User: The target is the CDC27 family protein from Campylobacter.

Target sequence: MKVDKNSLEEKFYASNDILYSLKLAQNAYDNRRYDEAIKWALISNEIDKDSAKSWIIFAKANYKKGNKQDALIALENFNSRVSNPEVIATIKQMKNGDLR

Starting minibinder: SNEEAIQKIIDEVIAEAKETKEKLGPGANLKKIRLAAVIRLFERLEELEEERPGAVDSRYDLPTYQRLSAGVDRVLNQ

Predicted complex (target, then binder):
């Protein structure tokens, strides 16, 4: 089933469930709308400050905007609090220039 | 200045969060108030950018979010 941005936003505002804000962040990132991806990632972080997925999307979107150091700082700060294999892998990809 | 406008927005959103907590009383859902404040911050920054293109170079940046979040935490923990 195709992702419908308006339906996801309606579901998010009805429930405040991080599932929908993360889907909105991922959808924005996949469509190269990096400012919107950052917005939904920060909203997701407010819901769950230990969400690895929200910080990964935040950092990747910043990286794609040319803010590589801000991206690395964000992930390294998260990794100092919560060790997560996907965060570690993302940091490595950013340092190696392999980030997708 | 643009920074003065951004700080004014932050201060106003913090004040709104404090007012909401006071109106709802001891049973207030603080997580919901915090989330509403973050959403409100981005709404206000988007409006400022529409009025003055370039006013907010990165309206969804981490420092601005953290300034708002810290201020809201302070007033909700009083």
């Amino acid at each position: 089933m195709k992702v419908d941005k308006n339906s996801l936003e309606e579901k998010f505002y009805a429930s405040n469930d991080i599932l929908y804000s993360l889907k909105l962040a991922q959808n924005a990132y996949d469509n190269r709308r990096y400012d919107e991806a950052i917005k939904w990632a920060l909203i997701s972080n407010e819901i769950d400050k230990d969400s690895a997925k929200s910080w990964i999307i935040f950092a990747k979107a910043n990286y794609k905007k040319g803010n590589k150091q801000d991206a690395l700082i964000a992930l390294e700060n998260f990794n100092s609090r919560v060790s997560n294999p996907e965060v570690i892998a993302t940091i490595k990809q950013m340092k190696n220039g392999d980030l997708r | 200045s643009n920074e003065e406008a951004i700080q004014k927005i932050i201060d106003e959103v913090i004040a709104e969060a404090k007012e909401t907590k006071e109106k709802l009383g001891p049973g207030a859902n603080l997580k919901k108030i915090r989330l509403a404040a973050v959403i409100r911050l981005f709404e206000r920054l988007e409006e400022l950018e529409e009025e003055r293109p370039g006013a907010v170079d990165s309206r969804y940046d981490l420092p601005t979010y953290q300034r708002l979040s810290a201020g809201v935490d302070r007033v909700l923990n009083q």

Reply: All structures and outcomes here come from computed predictions of the interface, with nothing measured in a lab.

User: What happens with V38W and E46D in the binder?

Reply: Binder Val38 rests against target Glu46, and the binder's own Glu46 forms a salt bridge with target Lys39. This variant scores far below the starting design. Trp38 touches target Leu42 and Glu46, hydrogen bonding to the latter, but Asp46 has no stable partner and the binder shifts. The bulky ring, the shorter acid or both could be responsible.

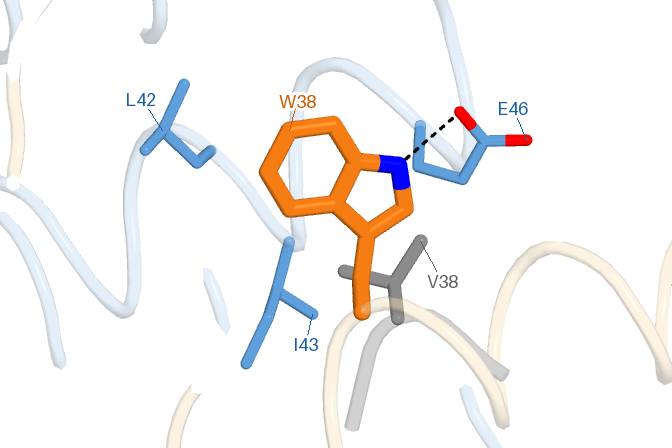
V38W beside target Leu42, Ile43 and Glu46, with the old side chain gray, the new one orange and target residues blue. Here and below, any dashes link polar atoms that lie close in one sampled model; the text goes by what most predictions agree on, which may be fewer bonds.

User: How about L35K with Y65Q?

Reply: Binder Leu35 touches target Asn16, Glu46 and Ile47, while Tyr65 meets target Leu42 and hydrogen bonds to Asn45, Glu46 and Lys49. The pair is predicted to destabilize the complex greatly. Lys35 contacts target Phe12, Asn16 and Ile47, and Gln65 hydrogen bonds to target Glu46 and the Leu42 backbone. Placing a charge among nonpolar side chains may be costly, though neither edit is isolated.

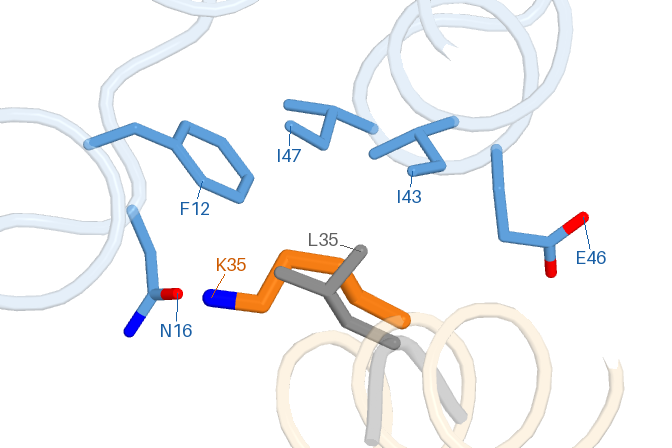
L35K among target Phe12, Asn16, Ile43, Glu46 and Ile47.

User: What does F42V do?

Reply: Binder Phe42 lies against target Lys39, Leu42 and Ile43. The variant scores far below the start, which remains the running best. Of those partners, Val42 reaches only Lys39, so it is probably too small to cover the hydrophobic patch on this target helix.

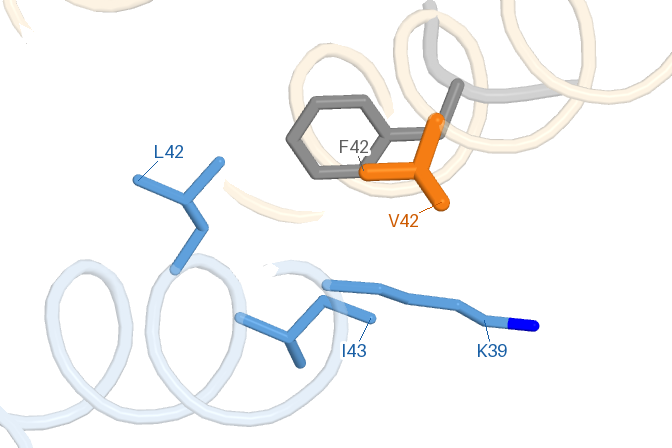
F42V facing target Lys39, Leu42 and Ile43.

User: And R34A with R59K?

Reply: Binder Arg34, in helix 2, only grazes target Glu46, and the loop residue Arg59 has no consistent partner. This variant scores above the start and becomes the running best. Ala34 and Lys59 are similarly uninvolved. Elsewhere, binder Tyr65 and Ser69 gain hydrogen bonds to target Glu46, while contacts with target Tyr13 and Lys49 disappear. The benefit may be indirect and cannot be assigned to either edit.

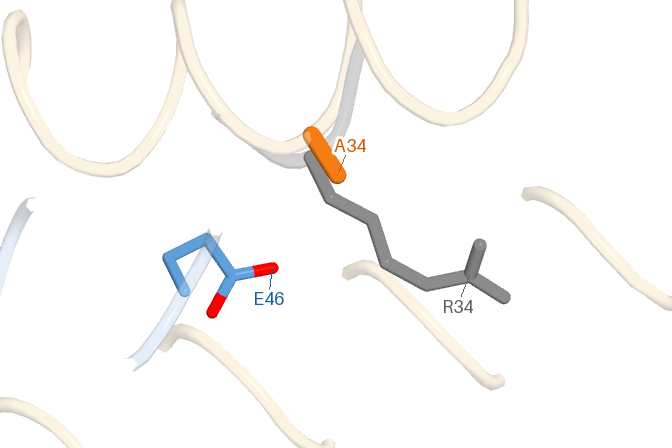
R34A near target Glu46.

User: What about D61Y?

Reply: Binder Asp61, in helix 3, makes no lasting contact with the target. The edit is predicted to stabilize the complex, so it joins R34A and R59K in the running best. Tyr61 settles against target Ile38 and Lys39, which binder Tyr60 gives up, and helix 2 gains contacts with target Phe12, Tyr13 and Ile43. A ring plausibly suits isoleucine and the hydrocarbon stem of lysine better than a short acid does.

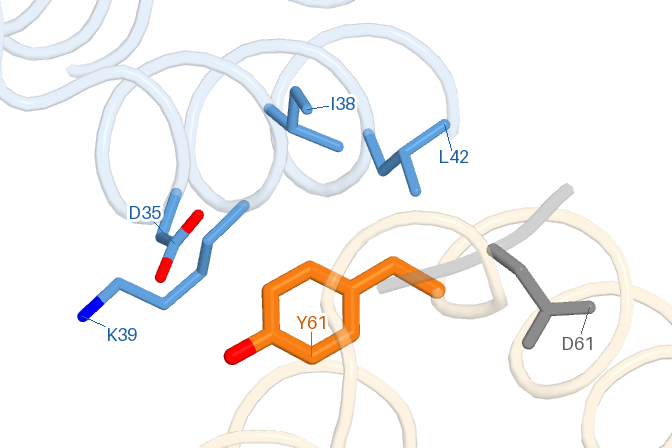
D61Y alongside target Asp35, Ile38, Lys39 and Leu42.

User: How do K59R and L62V fare together?

Reply: In the running best, binder Lys59 forms a salt bridge with target Asp70, and Leu62 touches target Trp55 and Phe58. The variant scores far below that design. Arg59 only brushes target Asn67 and Asp70, and Val62 keeps Phe58 but loses Trp55. Either the missing charge pair or the reduced hydrophobic contact could matter.

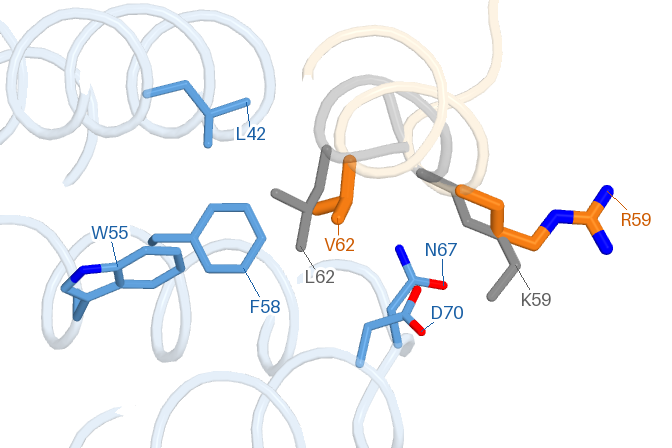
L62V and K59R with target Leu42, Trp55, Phe58, Asn67 and Asp70.

User: What comes of V38Y and S58N?

Reply: Binder Val38 contacts target Ile43 and Glu46, and Ser58, in the loop, hydrogen bonds to target Asp35. Together the edits are predicted to destabilize the complex severely. The binder's placement is too uncertain for contacts to explain this. Crowding by a large ring at position 38 would fit the V38W variant too, but both carry a second edit.

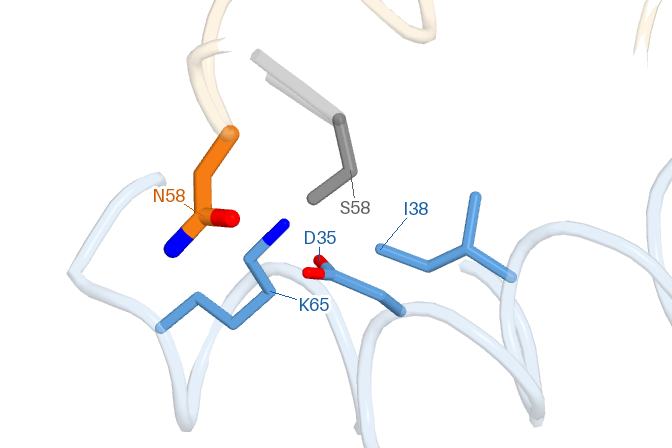
S58N near target Asp35, Ile38 and Lys65.

User: What about Y65L?

Reply: Binder Tyr65 now leans on target Leu42 and Glu46 and hydrogen bonds to Asn45 and Glu46. The variant scores about level with the running best and is not carried forward. Leu65 retains only the Leu42 contact, suggesting that those hydrogen bonds add little, perhaps because water can satisfy the same groups.

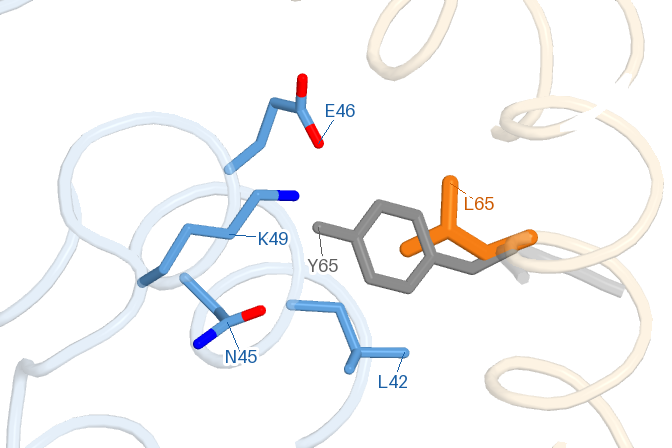
Y65L beside target Leu42, Asn45, Glu46 and Lys49.

User: And N2D with P63E?

Reply: Neither binder Asn2, in helix 1, nor Pro63, in helix 3, has a regular target partner. Predicted stability is essentially unchanged, and the running best stands. Neither new acid engages the target, which probably explains the indifference.

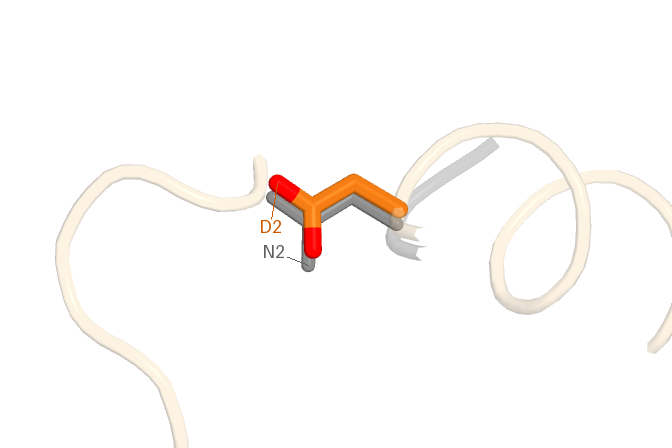
N2D, with no target residue close enough to draw.

User: What does K59Q do?

Reply: Binder Lys59 pairs its charge with target Asp70. This variant scores on a par with the running best, so lysine stays. Gln59 hydrogen bonds to Asp70 and touches target Asn67, so a neutral polar side chain can apparently stand in for the salt bridge.

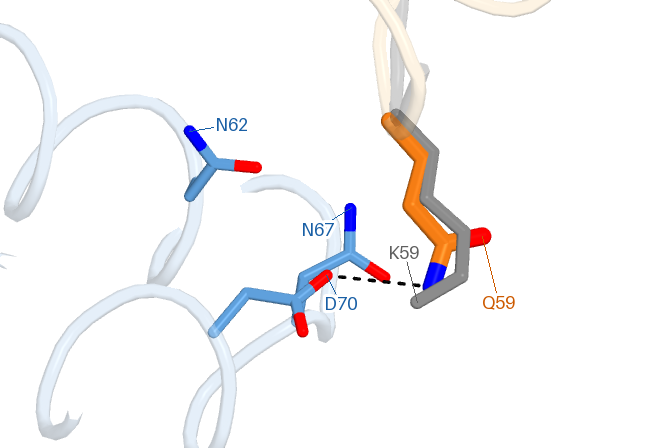
K59Q with target Asn62, Asn67 and Asp70.

User: How about L35W and Y61E?

Reply: Binder Leu35 meets target Asn16, Glu46 and Ile47, and Tyr61 covers target Ile38 and Lys39. The variant scores far below the running best. Trp35 adds target Phe12 and Tyr13, but the binder moves, and Glu61 loses Lys39 and sits near the negative target Asp35. Charge repulsion, displacement by the large ring or both may outweigh the added contacts.

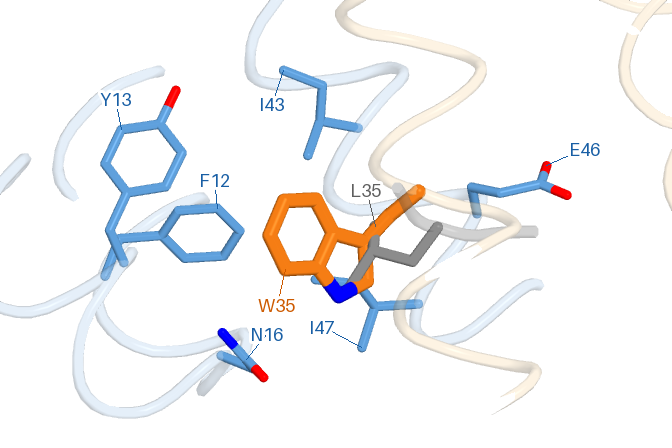
L35W among target Phe12, Tyr13, Asn16, Ile43, Glu46 and Ile47.

User: What happens with I39L and F42E?

Reply: Binder Ile39 nestles against target Phe12, Tyr13 and Ile43, while Phe42 spans target Lys39, Leu42 and Ile43. The pair is predicted to destabilize the complex sharply. Leu39 keeps only Ile43, and Glu42 only Lys39. As with F42V, uncovering the hydrophobic patch is a likely cost, although this variant cannot separate the edits.

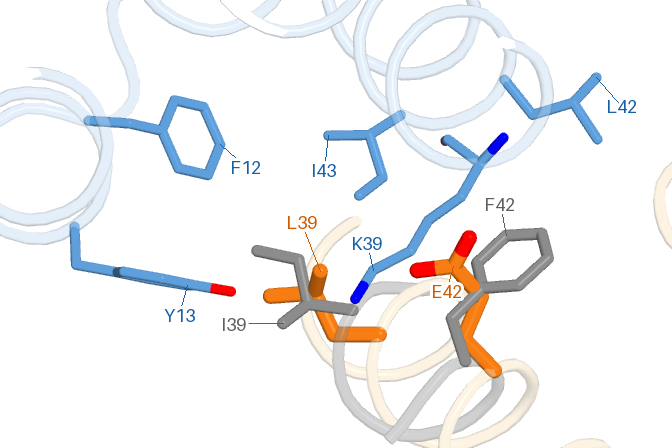
F42E and I39L facing target Phe12, Tyr13, Lys39, Leu42 and Ile43.

User: And L62I?

Reply: Binder Leu62 sits against the rings of target Trp55 and Phe58. With isoleucine, the design scores far below the running best. Ile62 loses Trp55, as Val62 does, and the salt bridge from binder Lys59 to target Asp70 also goes. Both replacements branch next to the backbone, so leucine's more distant branch may be what reaches both rings.

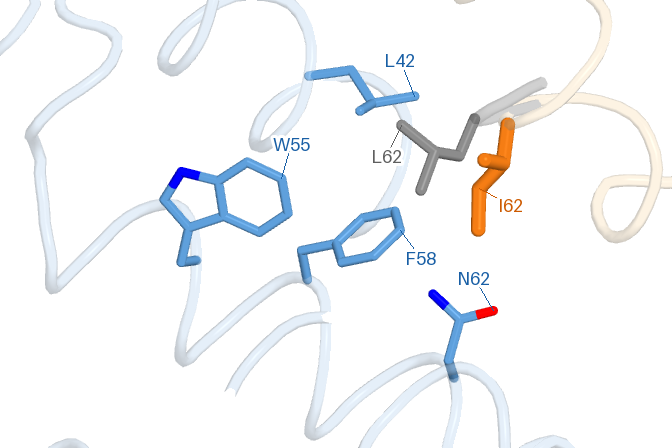
L62I beside target Leu42, Trp55, Phe58 and Asn62.

User: What about A34L?

Reply: Binder Ala34 scarcely reaches target Glu46. The variant scores about the same as the running best, which keeps alanine. Leu34 makes fuller contact with that glutamate, but a nonpolar group probably gains little against a charged one.

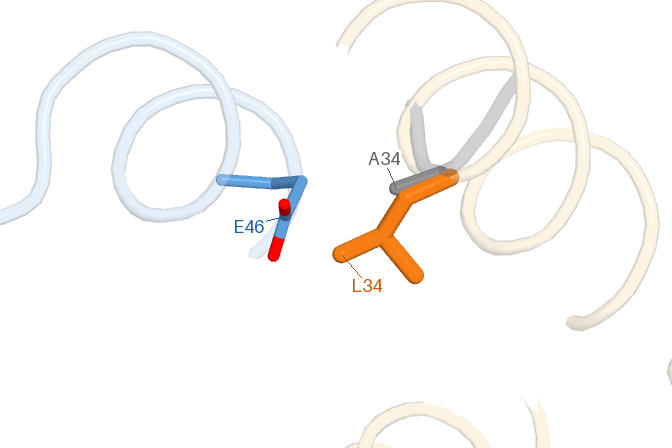
A34L next to target Glu46.

User: How does F42T fare?

Reply: The ring of binder Phe42 covers target Lys39, Leu42 and Ile43. Threonine is predicted to destabilize the complex greatly. Thr42 touches only Lys39, and the binder's loop loses its links to target Asp35 and Asp70. Valine, glutamate and threonine all give up target Leu42 and Ile43, pointing to a need for a large hydrophobic side chain.

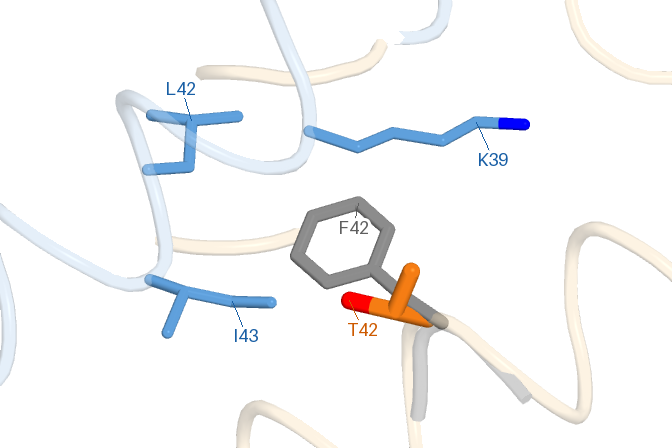
F42T opposite target Lys39, Leu42 and Ile43.

User: What does Y65N do?

Reply: Binder Tyr65 contacts target Leu42 and hydrogen bonds to Asn45 and Glu46. Predicted stability holds roughly steady, and tyrosine stays. Asn65 merely skims Leu42, again suggesting that this position contributes little. That casts suspicion on L35K in the earlier pair with Y65Q, though the background design differs.

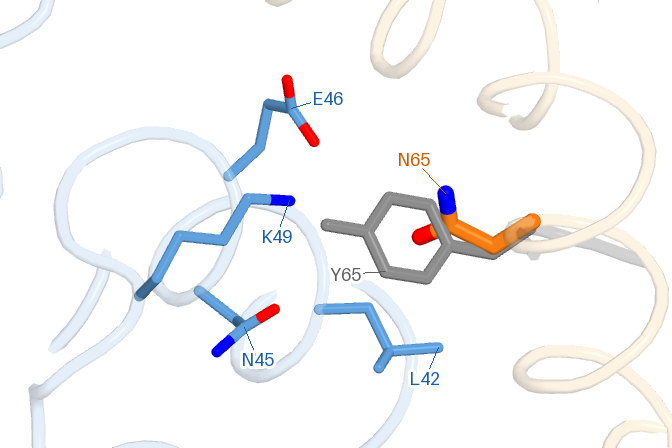
Y65N near target Leu42, Asn45, Glu46 and Lys49.

User: And I39L alone?

Reply: Binder Ile39 touches target Phe12, Tyr13 and Ile43. The variant scores about even with the running best and is not kept. Leu39 holds the same partners, so this patch seems to accept either shape. F42E is therefore the likelier cause of the drop when the two are combined.

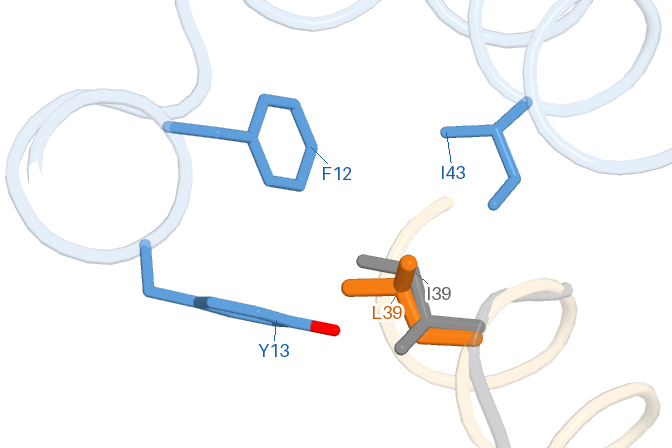
I39L against target Phe12, Tyr13 and Ile43.

User: What about S58A?

Reply: Binder Ser58 touches and hydrogen bonds to target Asp35. The edit is predicted neither to stabilize nor to destabilize the complex appreciably, so serine remains. Ala58 still touches Asp35 without the hydrogen bond, implying that the hydroxyl is dispensable.

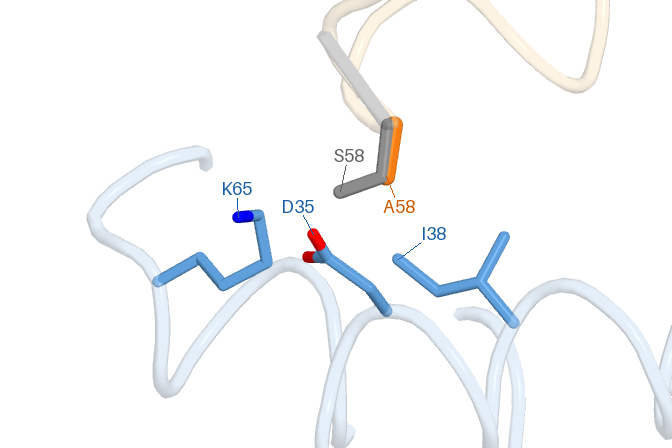
S58A with target Asp35, Ile38 and Lys65.

User: Which design is best overall?

Reply: The one carrying R34A, R59K and D61Y scores far above the start and has a confidently predicted interface.

Its sequence: SNEEAIQKIIDEVIAEAKETKEKLGPGANLKKIALAAVIRLFERLEELEEERPGAVDSKYYLPTYQRLSAGVDRVLNQ

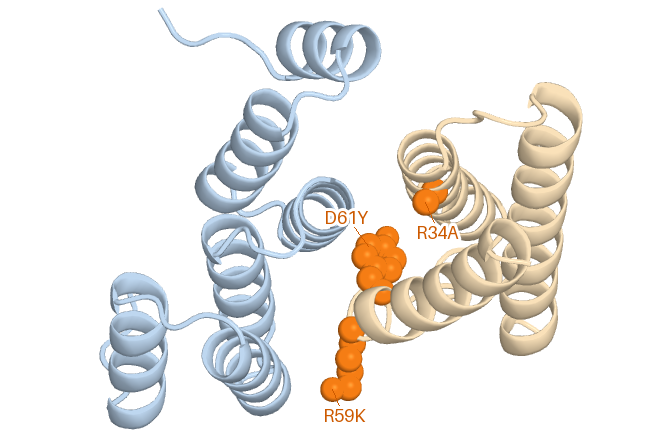
The whole final complex, with the target pale blue, the binder pale orange and side chains that differ from the start as orange spheres.

User: What does this target want from a binder?

Reply: The predictions favor closely fitted hydrophobic contacts from binder helices 2 and 3. Single edits support Phe42 over target Lys39, Leu42 and Ile43, Leu62 against target Trp55 and Phe58, and Tyr61 on target Ile38 and Lys39. Binder position 39 takes isoleucine or leucine against target Phe12, Tyr13 and Ile43.

Paired edits suggest, less firmly, keeping binder Leu35, a compact Val38 and the salt bridge from binder Glu46 to target Lys39. The hydrogen bonds of binder Ser58 and Tyr65 appear optional, position 59 accepts lysine or glutamine, and position 34 accepts alanine or leucine.

The predictions disfavor small or polar residues at binder position 42 and branching next to the backbone at 62. More tentatively, they argue against large rings at 35 or 38, a positive charge at 35, and an acid at 61, near target Asp35.